# Mutating a nanobody against bacterial ORF108

ORF108 is a bacterial protein, and the sequence used here may be just one domain of it. The site combines aromatic residues on strands, a helical face, and loops bearing acidic side chains.

Target sequence: MKVNLSFVPPGGGESDYSLPIEMPEIPRAGDYLSVEREGHVGTENFIVRRTWWNLHFDEAKGAGTTKEIWVECEFALSPFSSESHKRSCAVYETRKGKLLEFDESMY

Starting nanobody: QVQLVESGGGSVQAGGSLRLSCAASGSTISRYTMAWFRQAPGKGREGVAVIGSNSYIADAVKGRFTISQDNAKNTLYLQMNSLKPEDTAMYYCAAISLLAIFLSDIDEELMDYWGQGTQVTVSS

Backbone model:
């Protein structure tokens, strides 16, 4: 199932970058996302804020289809965050506010 | 890691065009978000354009500059049209190891790899 990850500053705000990704199901608000990339040490980390669905109604068929699915992601830190991710999060904190962190006690 | 070498700089009259190239080696550019920066004499280094899943062009050059990449040639491009004297700067290719960024917050501190730069000079 294809979703569009929309990246927002800490605390929310206007997104100017998105990534399409294939997922088995739609993440829910509060879910942790960790992205591991081949050849990179550590992860890039986000917390899902909300999701929304853009639907299309086909008048000729009398049926609706999903046009696109958006998942709003807020930058966050984890114990395994890559150095590049930590550096970017530090820049973003100086811009607009405090980052969220993954809750280690739940692991 | 990735090594970046810019080319295509030079002198041109105002209104002219140049195409900058950034040849990458040691890794494929598809693994990075790629960017062009510039630094005018006596000024800081500023972001010009970024390309990843989507692209961004700085307001000062929007409509005049176009960023693109050719993954088969492992090369990043900056097409510069309608050049103005204020576009005179050293132009740098840079790579970001991050999957996700904020395009409006392109900052030199986010870049992991840099080229040595190529000079662009636009005369009146």

Every structure here is computed, so each effect on binding is a prediction rather than a measurement. Numbering runs sequentially along each chain and follows no antibody scheme.

The starting nanobody, our first lead, engages mostly through CDR3, its third binding loop. Binder A100 rests on target F7, F46 and F75, while binder D112 forms a salt bridge with target R87. Each trial mutates the current lead, the best binder design so far.

## Trial 1: L98D

The L98D variant probably binds much less strongly. In CDR3, L98 lies against target E44, S84 and H85, and with aspartate there the nanobody cannot be placed reliably. The contacts alone do not say why, and the mutation is dropped.

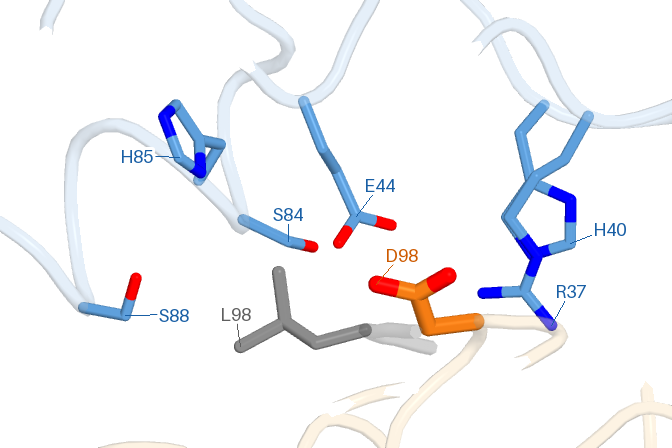
L98D laid onto the earlier pose, with the old side chain gray, the new one orange, and target residues including E44, S84 and H85 blue. Dashes in these pictures mark polar contacts in a single prediction; some don't hold up in repeat predictions, and the text doesn't count them.

## Trial 2: R31Y, S53Q and L98D

Together, R31Y, S53Q and L98D are predicted to be unfavorable for binding. In the current lead, R31 in CDR1 makes a backbone hydrogen bond to target R37, and S53 in CDR2 bonds to target Y17 and S18. The variant has no dependable pose and the effects cannot be separated, so the set is discarded.

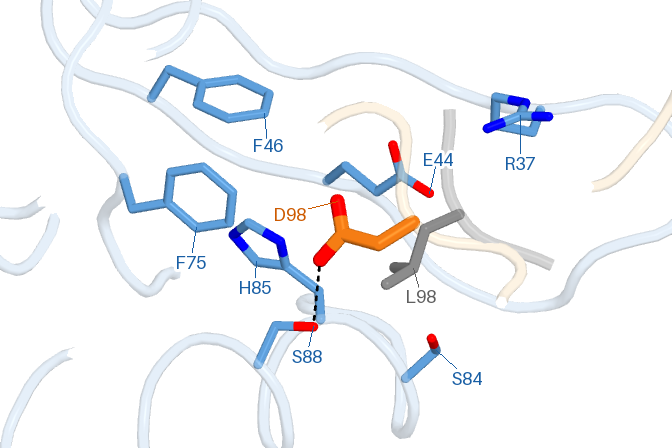
L98D beside target E44, S84, H85 and S88.

## Trial 3: S97G

The computed effect of S97G on binding is unfavorable. In CDR3, S97 only grazes target R37, H40, E44 and S84, so lost contacts hardly explain why the pose becomes uncertain. Serine stays.

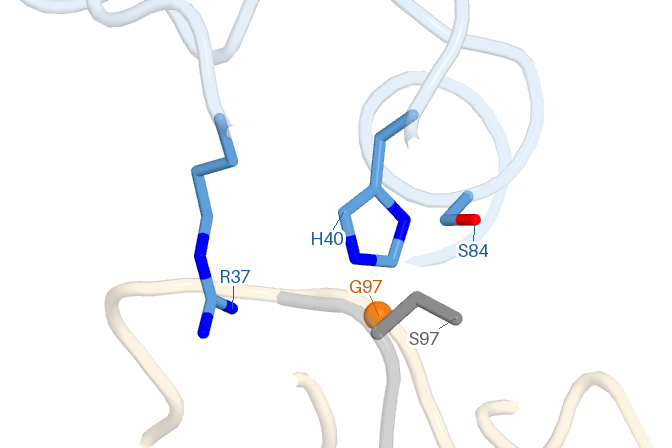
S97G near target R37, H40 and S84.

## Trial 4: S97D

The binder takes S97D, and predicted binding is impaired. The model again cannot settle on a pose. Repulsion from target E44 is conceivable, but uncharged glycine also loses, so this version of the loop may depend on serine for its shape. The current lead stands.

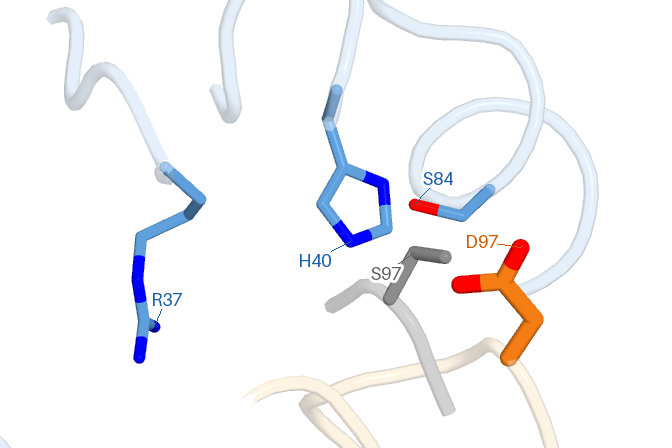
S97D near target R37, H40 and S84.

## Trial 5: A100Y

The A100Y variant is expected to bind less strongly. In CDR3, A100 nestles against target F7, F46 and F75 and makes a backbone hydrogen bond to target E44. Tyrosine yields no trustworthy pose, perhaps because a space that fits a methyl group cannot take a ring. Alanine is retained.

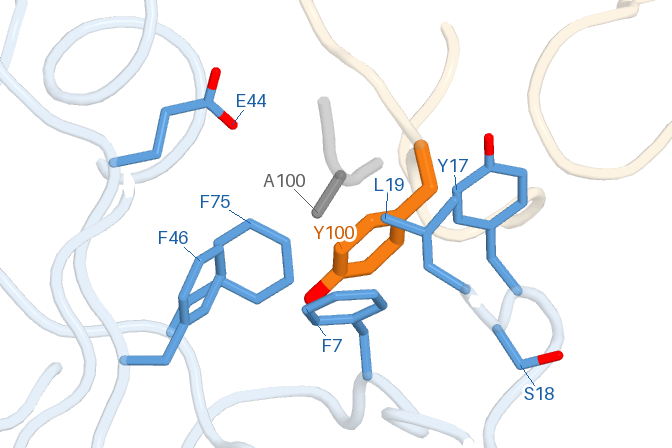
A100Y laid onto the earlier pose, among target F7, F46 and F75.

## Trial 6: F102L, S104V and D112S

F102L, S104V and D112S together are strongly unfavorable for modelled binding. In CDR3, F102 contacts target F7, V8, P9, F75 and Y92, S104 hydrogen-bonds to target D16, and D112 pairs with target R87. Removing a ring, a hydroxyl and a charge at once leaves no convincing pose, and any of these losses could matter. None of the mutations is kept.

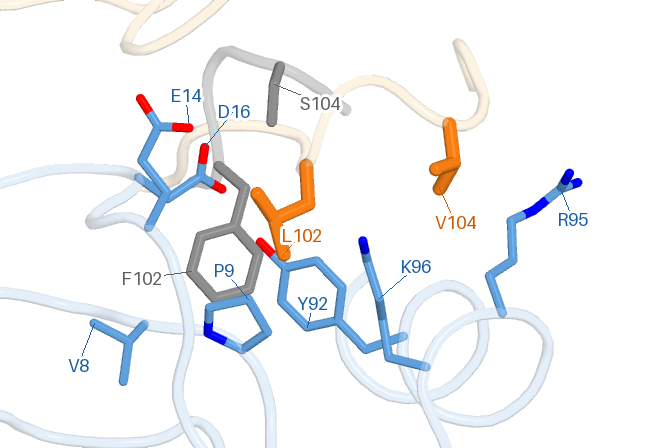
F102L and S104V near target P9, D16 and Y92.

## Trial 7: R31Y, L98D and F102R

The predicted effect of R31Y, L98D and F102R on binding is strongly favorable, and this variant becomes the current lead.

Where R31 bonded to target R37, Y31 lies over target E38 and G39 and makes a backbone hydrogen bond to H40. Binder D98 keeps leucine's neighbors and adds hydrogen bonds to target S84, H85 and S88. A carboxylate suits that polar helical face, although the like charge of target E44 is close. Binder R102 gives up phenylalanine's aromatic partners, lying against target P9 and D16 and bonding to the backbone of E14. That acidic loop plausibly welcomes arginine despite target K96 nearby.

The surroundings shift too. Binder Y32 and S97 now pack against target H40, and binder I101 against target Y92. Binder L99 loses contact with target V35, binder A100 its bond to target E44, and binder D105 its salt bridge to target R95.

No single mutation can take the credit. L98D loses alone and alongside R31Y and S53Q, which suggests that its value depends on how the rest of the interface settles.

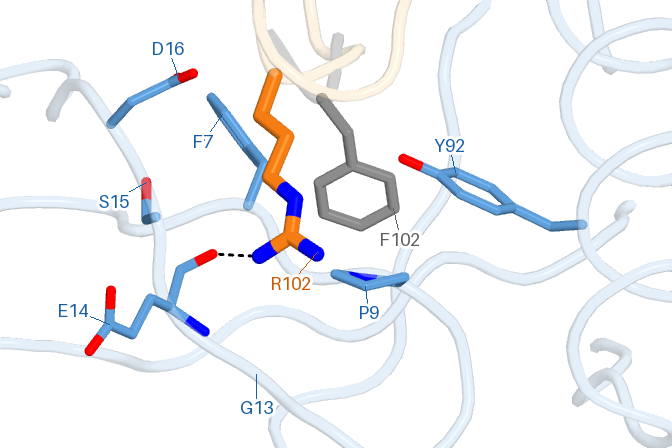
F102R beside target P9, E14 and D16.

## Trial 8: I101W, S104T and D105P

With I101W, S104T and D105P, predicted binding is badly impaired. In CDR3, I101 sits against target F75, S88 and Y92, S104 has a backbone bond to target D16, and D105 bonds to target Y92 and R95. The variant's placement is uncertain; tryptophan may crowd the site, or proline may distort the loop. The set is dropped.

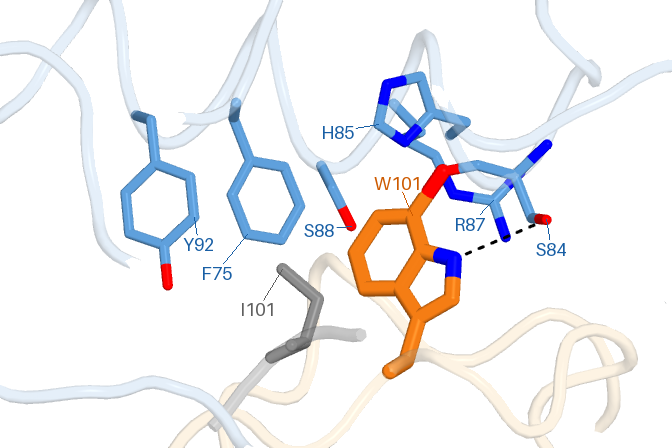
I101W near target F75, S88 and Y92.

## Trial 9: Y31R, R102G and L103I

The variant with Y31R, R102G and L103I is expected to bind much less strongly. It removes the ring covering target E38 and G39 and the arginine reaching target E14, and reshapes a CDR3 side chain touching target D16. No reliable pose emerges to show which matters most, and the current lead holds.

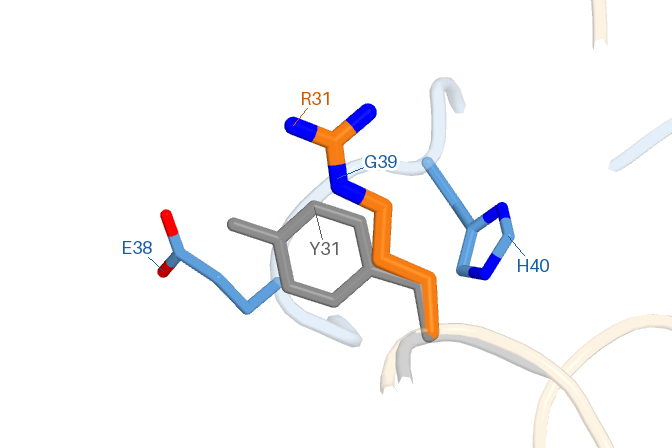
Y31R laid onto the earlier pose, beside target E38, G39 and H40.

## Trial 10: R102H, L103H and D112Y

R102H, L103H and D112Y are jointly very unfavorable for predicted binding. The histidines replace residues lying against target D16, and tyrosine cannot reproduce the salt bridge to target R87. Disturbing both regions may be why the pose is unresolved. These mutations are set aside.

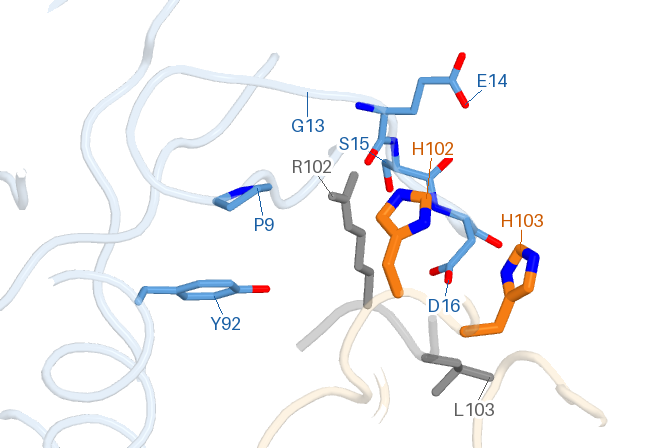
R102H and L103H laid onto the earlier pose, near target P9, E14 and D16.

## Trial 11: Y31Q, I96Q and D105F

The modelled effect of Y31Q, I96Q and D105F on binding is strongly unfavorable. In CDR3, I96 merely brushes target S84 and S88, whereas Y31 covers target E38 and G39, and D105 hydrogen-bonds to target Y92. Losing the ring or the carboxylate could be costly, but there is no secure pose to check. The current lead is unchanged.

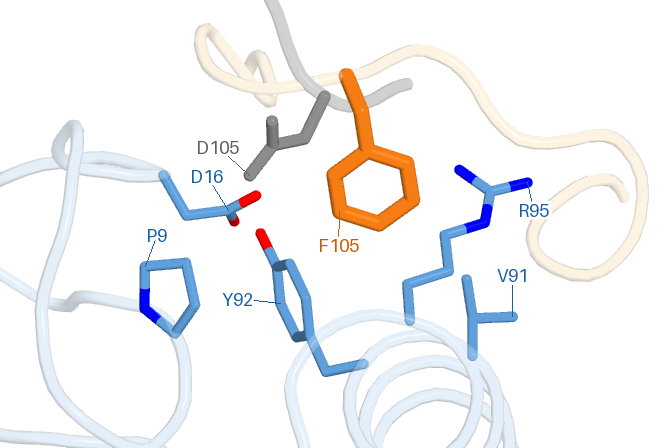
D105F near target V91, Y92 and R95.

## Trial 12: S97G

The binder again takes S97G, and this time predicted binding is enhanced. Serine's packing against target H40 gives way to a backbone hydrogen bond from G97 to target S84, and binder D98 gains packing against target S88. Glycine's flexibility may let the loop settle onto the helix now that aspartate is next door. A mutation that loses on the starting design thus joins the current lead.

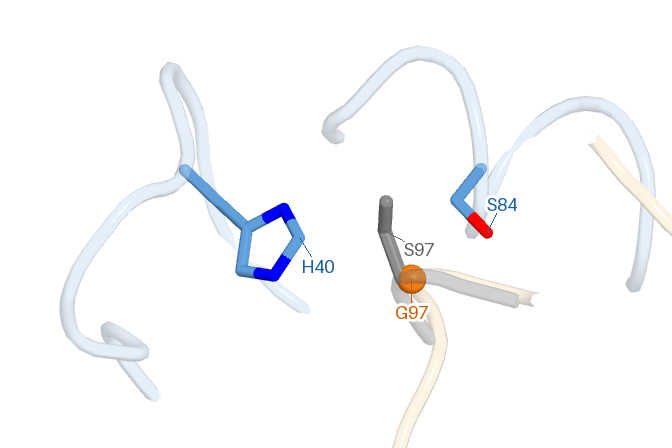
S97G with target H40 and S84.

## Trial 13: Y31D

The Y31D variant is predicted to bind much less strongly. Aspartate removes the broad ring lying over target E38 and G39 and brings a like charge toward E38. Either could account for the lack of a clear pose, and tyrosine stays.

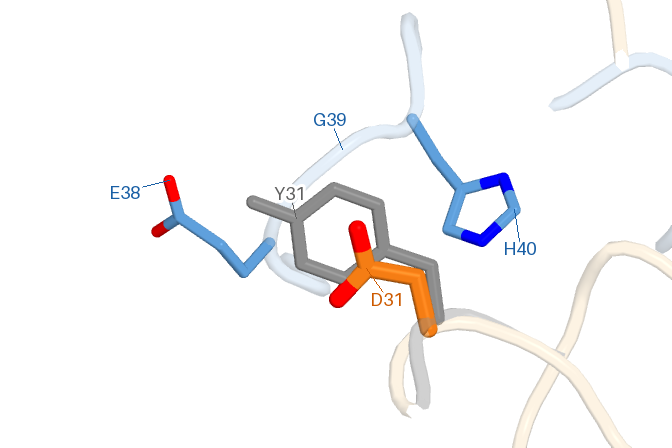
Y31D laid onto the earlier pose, beside target E38, G39 and H40.

## Trial 14: S53Q

S53Q is roughly neutral for predicted binding. In CDR2, serine scarcely reaches target Y17, while the longer glutamine packs against it. However, binder A100 loses its backbone bond to that same tyrosine, so gain and loss may cancel. The mutation is not carried forward.

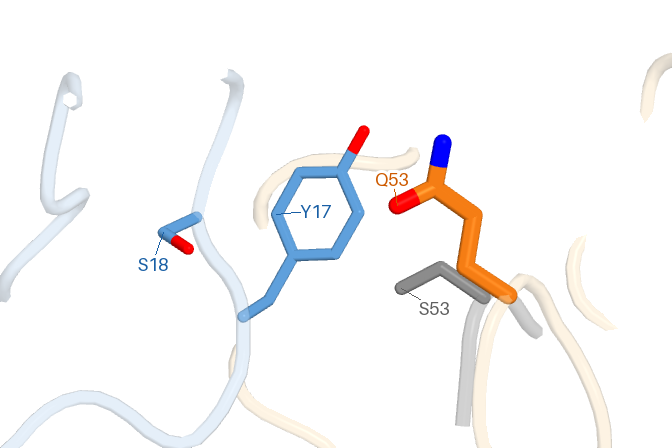
S53Q beside target Y17 and S18.

## Trial 15: D112N

The computed effect of D112N on binding is strongly unfavorable. Aspartate hydrogen-bonds to target S84 and forms a salt bridge with R87, while asparagine hardly meets either. Backbone bonds from binder D98 to target S84 and binder A100 to target Y17 also disappear. The side chains are nearly the same size, which points to the charge as what matters. D112 stays.

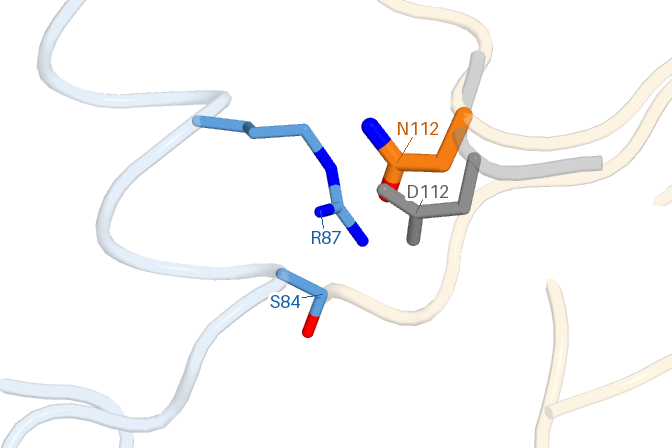
D112N with target S84 and R87.

## Trial 16: I101M

After I101M, modelled binding is sharply impaired. Methionine touches target F75, S88 and Y92 just as isoleucine does, and binder S53 and L103 even gain packing. But binder L99 and A100 lose their backbone bonds to target Y17, suggesting that the stiffer, branched isoleucine holds the loop in register. Isoleucine is retained.

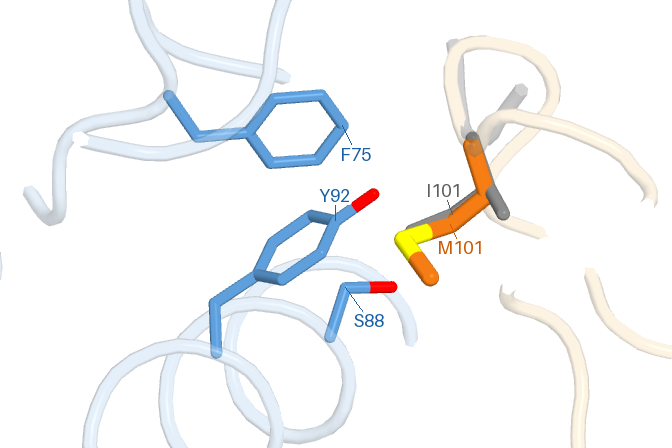
I101M against target F75, S88 and Y92.

## Trial 17: A100K

The A100K variant is expected to bind much less strongly. A long, charged side chain replaces the methyl group against target F7, F46 and F75, and no credible pose results. As with tyrosine, size is the likely problem, here perhaps compounded by burying a charge. Alanine remains.

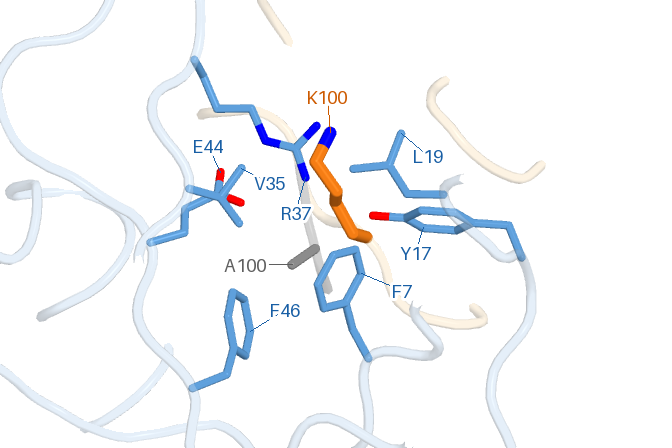
A100K laid onto the earlier pose, among target F7, Y17, E44 and F46.

## The final design: R31Y, S97G, L98D and F102R

The best design is the lead from trial 12. It is predicted to bind far better than the start, with moderate confidence in the modelled interface.

Final sequence: QVQLVESGGGSVQAGGSLRLSCAASGSTISYYTMAWFRQAPGKGREGVAVIGSNSYIADAVKGRFTISQDNAKNTLYLQMNSLKPEDTAMYYCAAIGDLAIRLSDIDEELMDYWGQGTQVTVSS

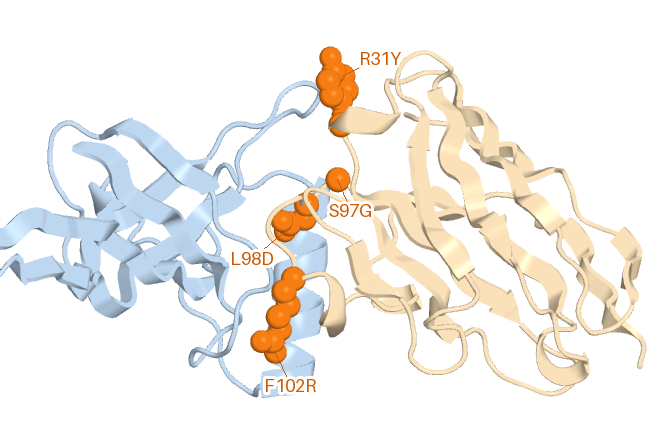
The final complex, with the target pale blue, the binder pale orange, and side chains that differ from the start as orange spheres.

## What ORF108 wants from a binder

The predictions favor a CDR3 with a compact hydrophobic center: a tiny side chain at binder position 100 against target F7, F46 and F75, and branched isoleucine at 101. Backbone bonds from binder L99, A100, L103 and S104 tie this stretch to target D16 and Y17.

Along the target's helical face, they favor glycine at binder 97, a hydrogen-bonding aspartate at 98, and a negative charge at 112 facing target R87. Binder D105, D107 and E109 gather around target R95, though their roles are not tested singly. On the target's loops, they favor tyrosine at binder 31 and arginine at 102. Those residues win as a set with D98, and glycine at 97 helps only once the set is present.

The models argue against bulk at binder 100, methionine at 101, an acid at 31 and loss of the charge at 112.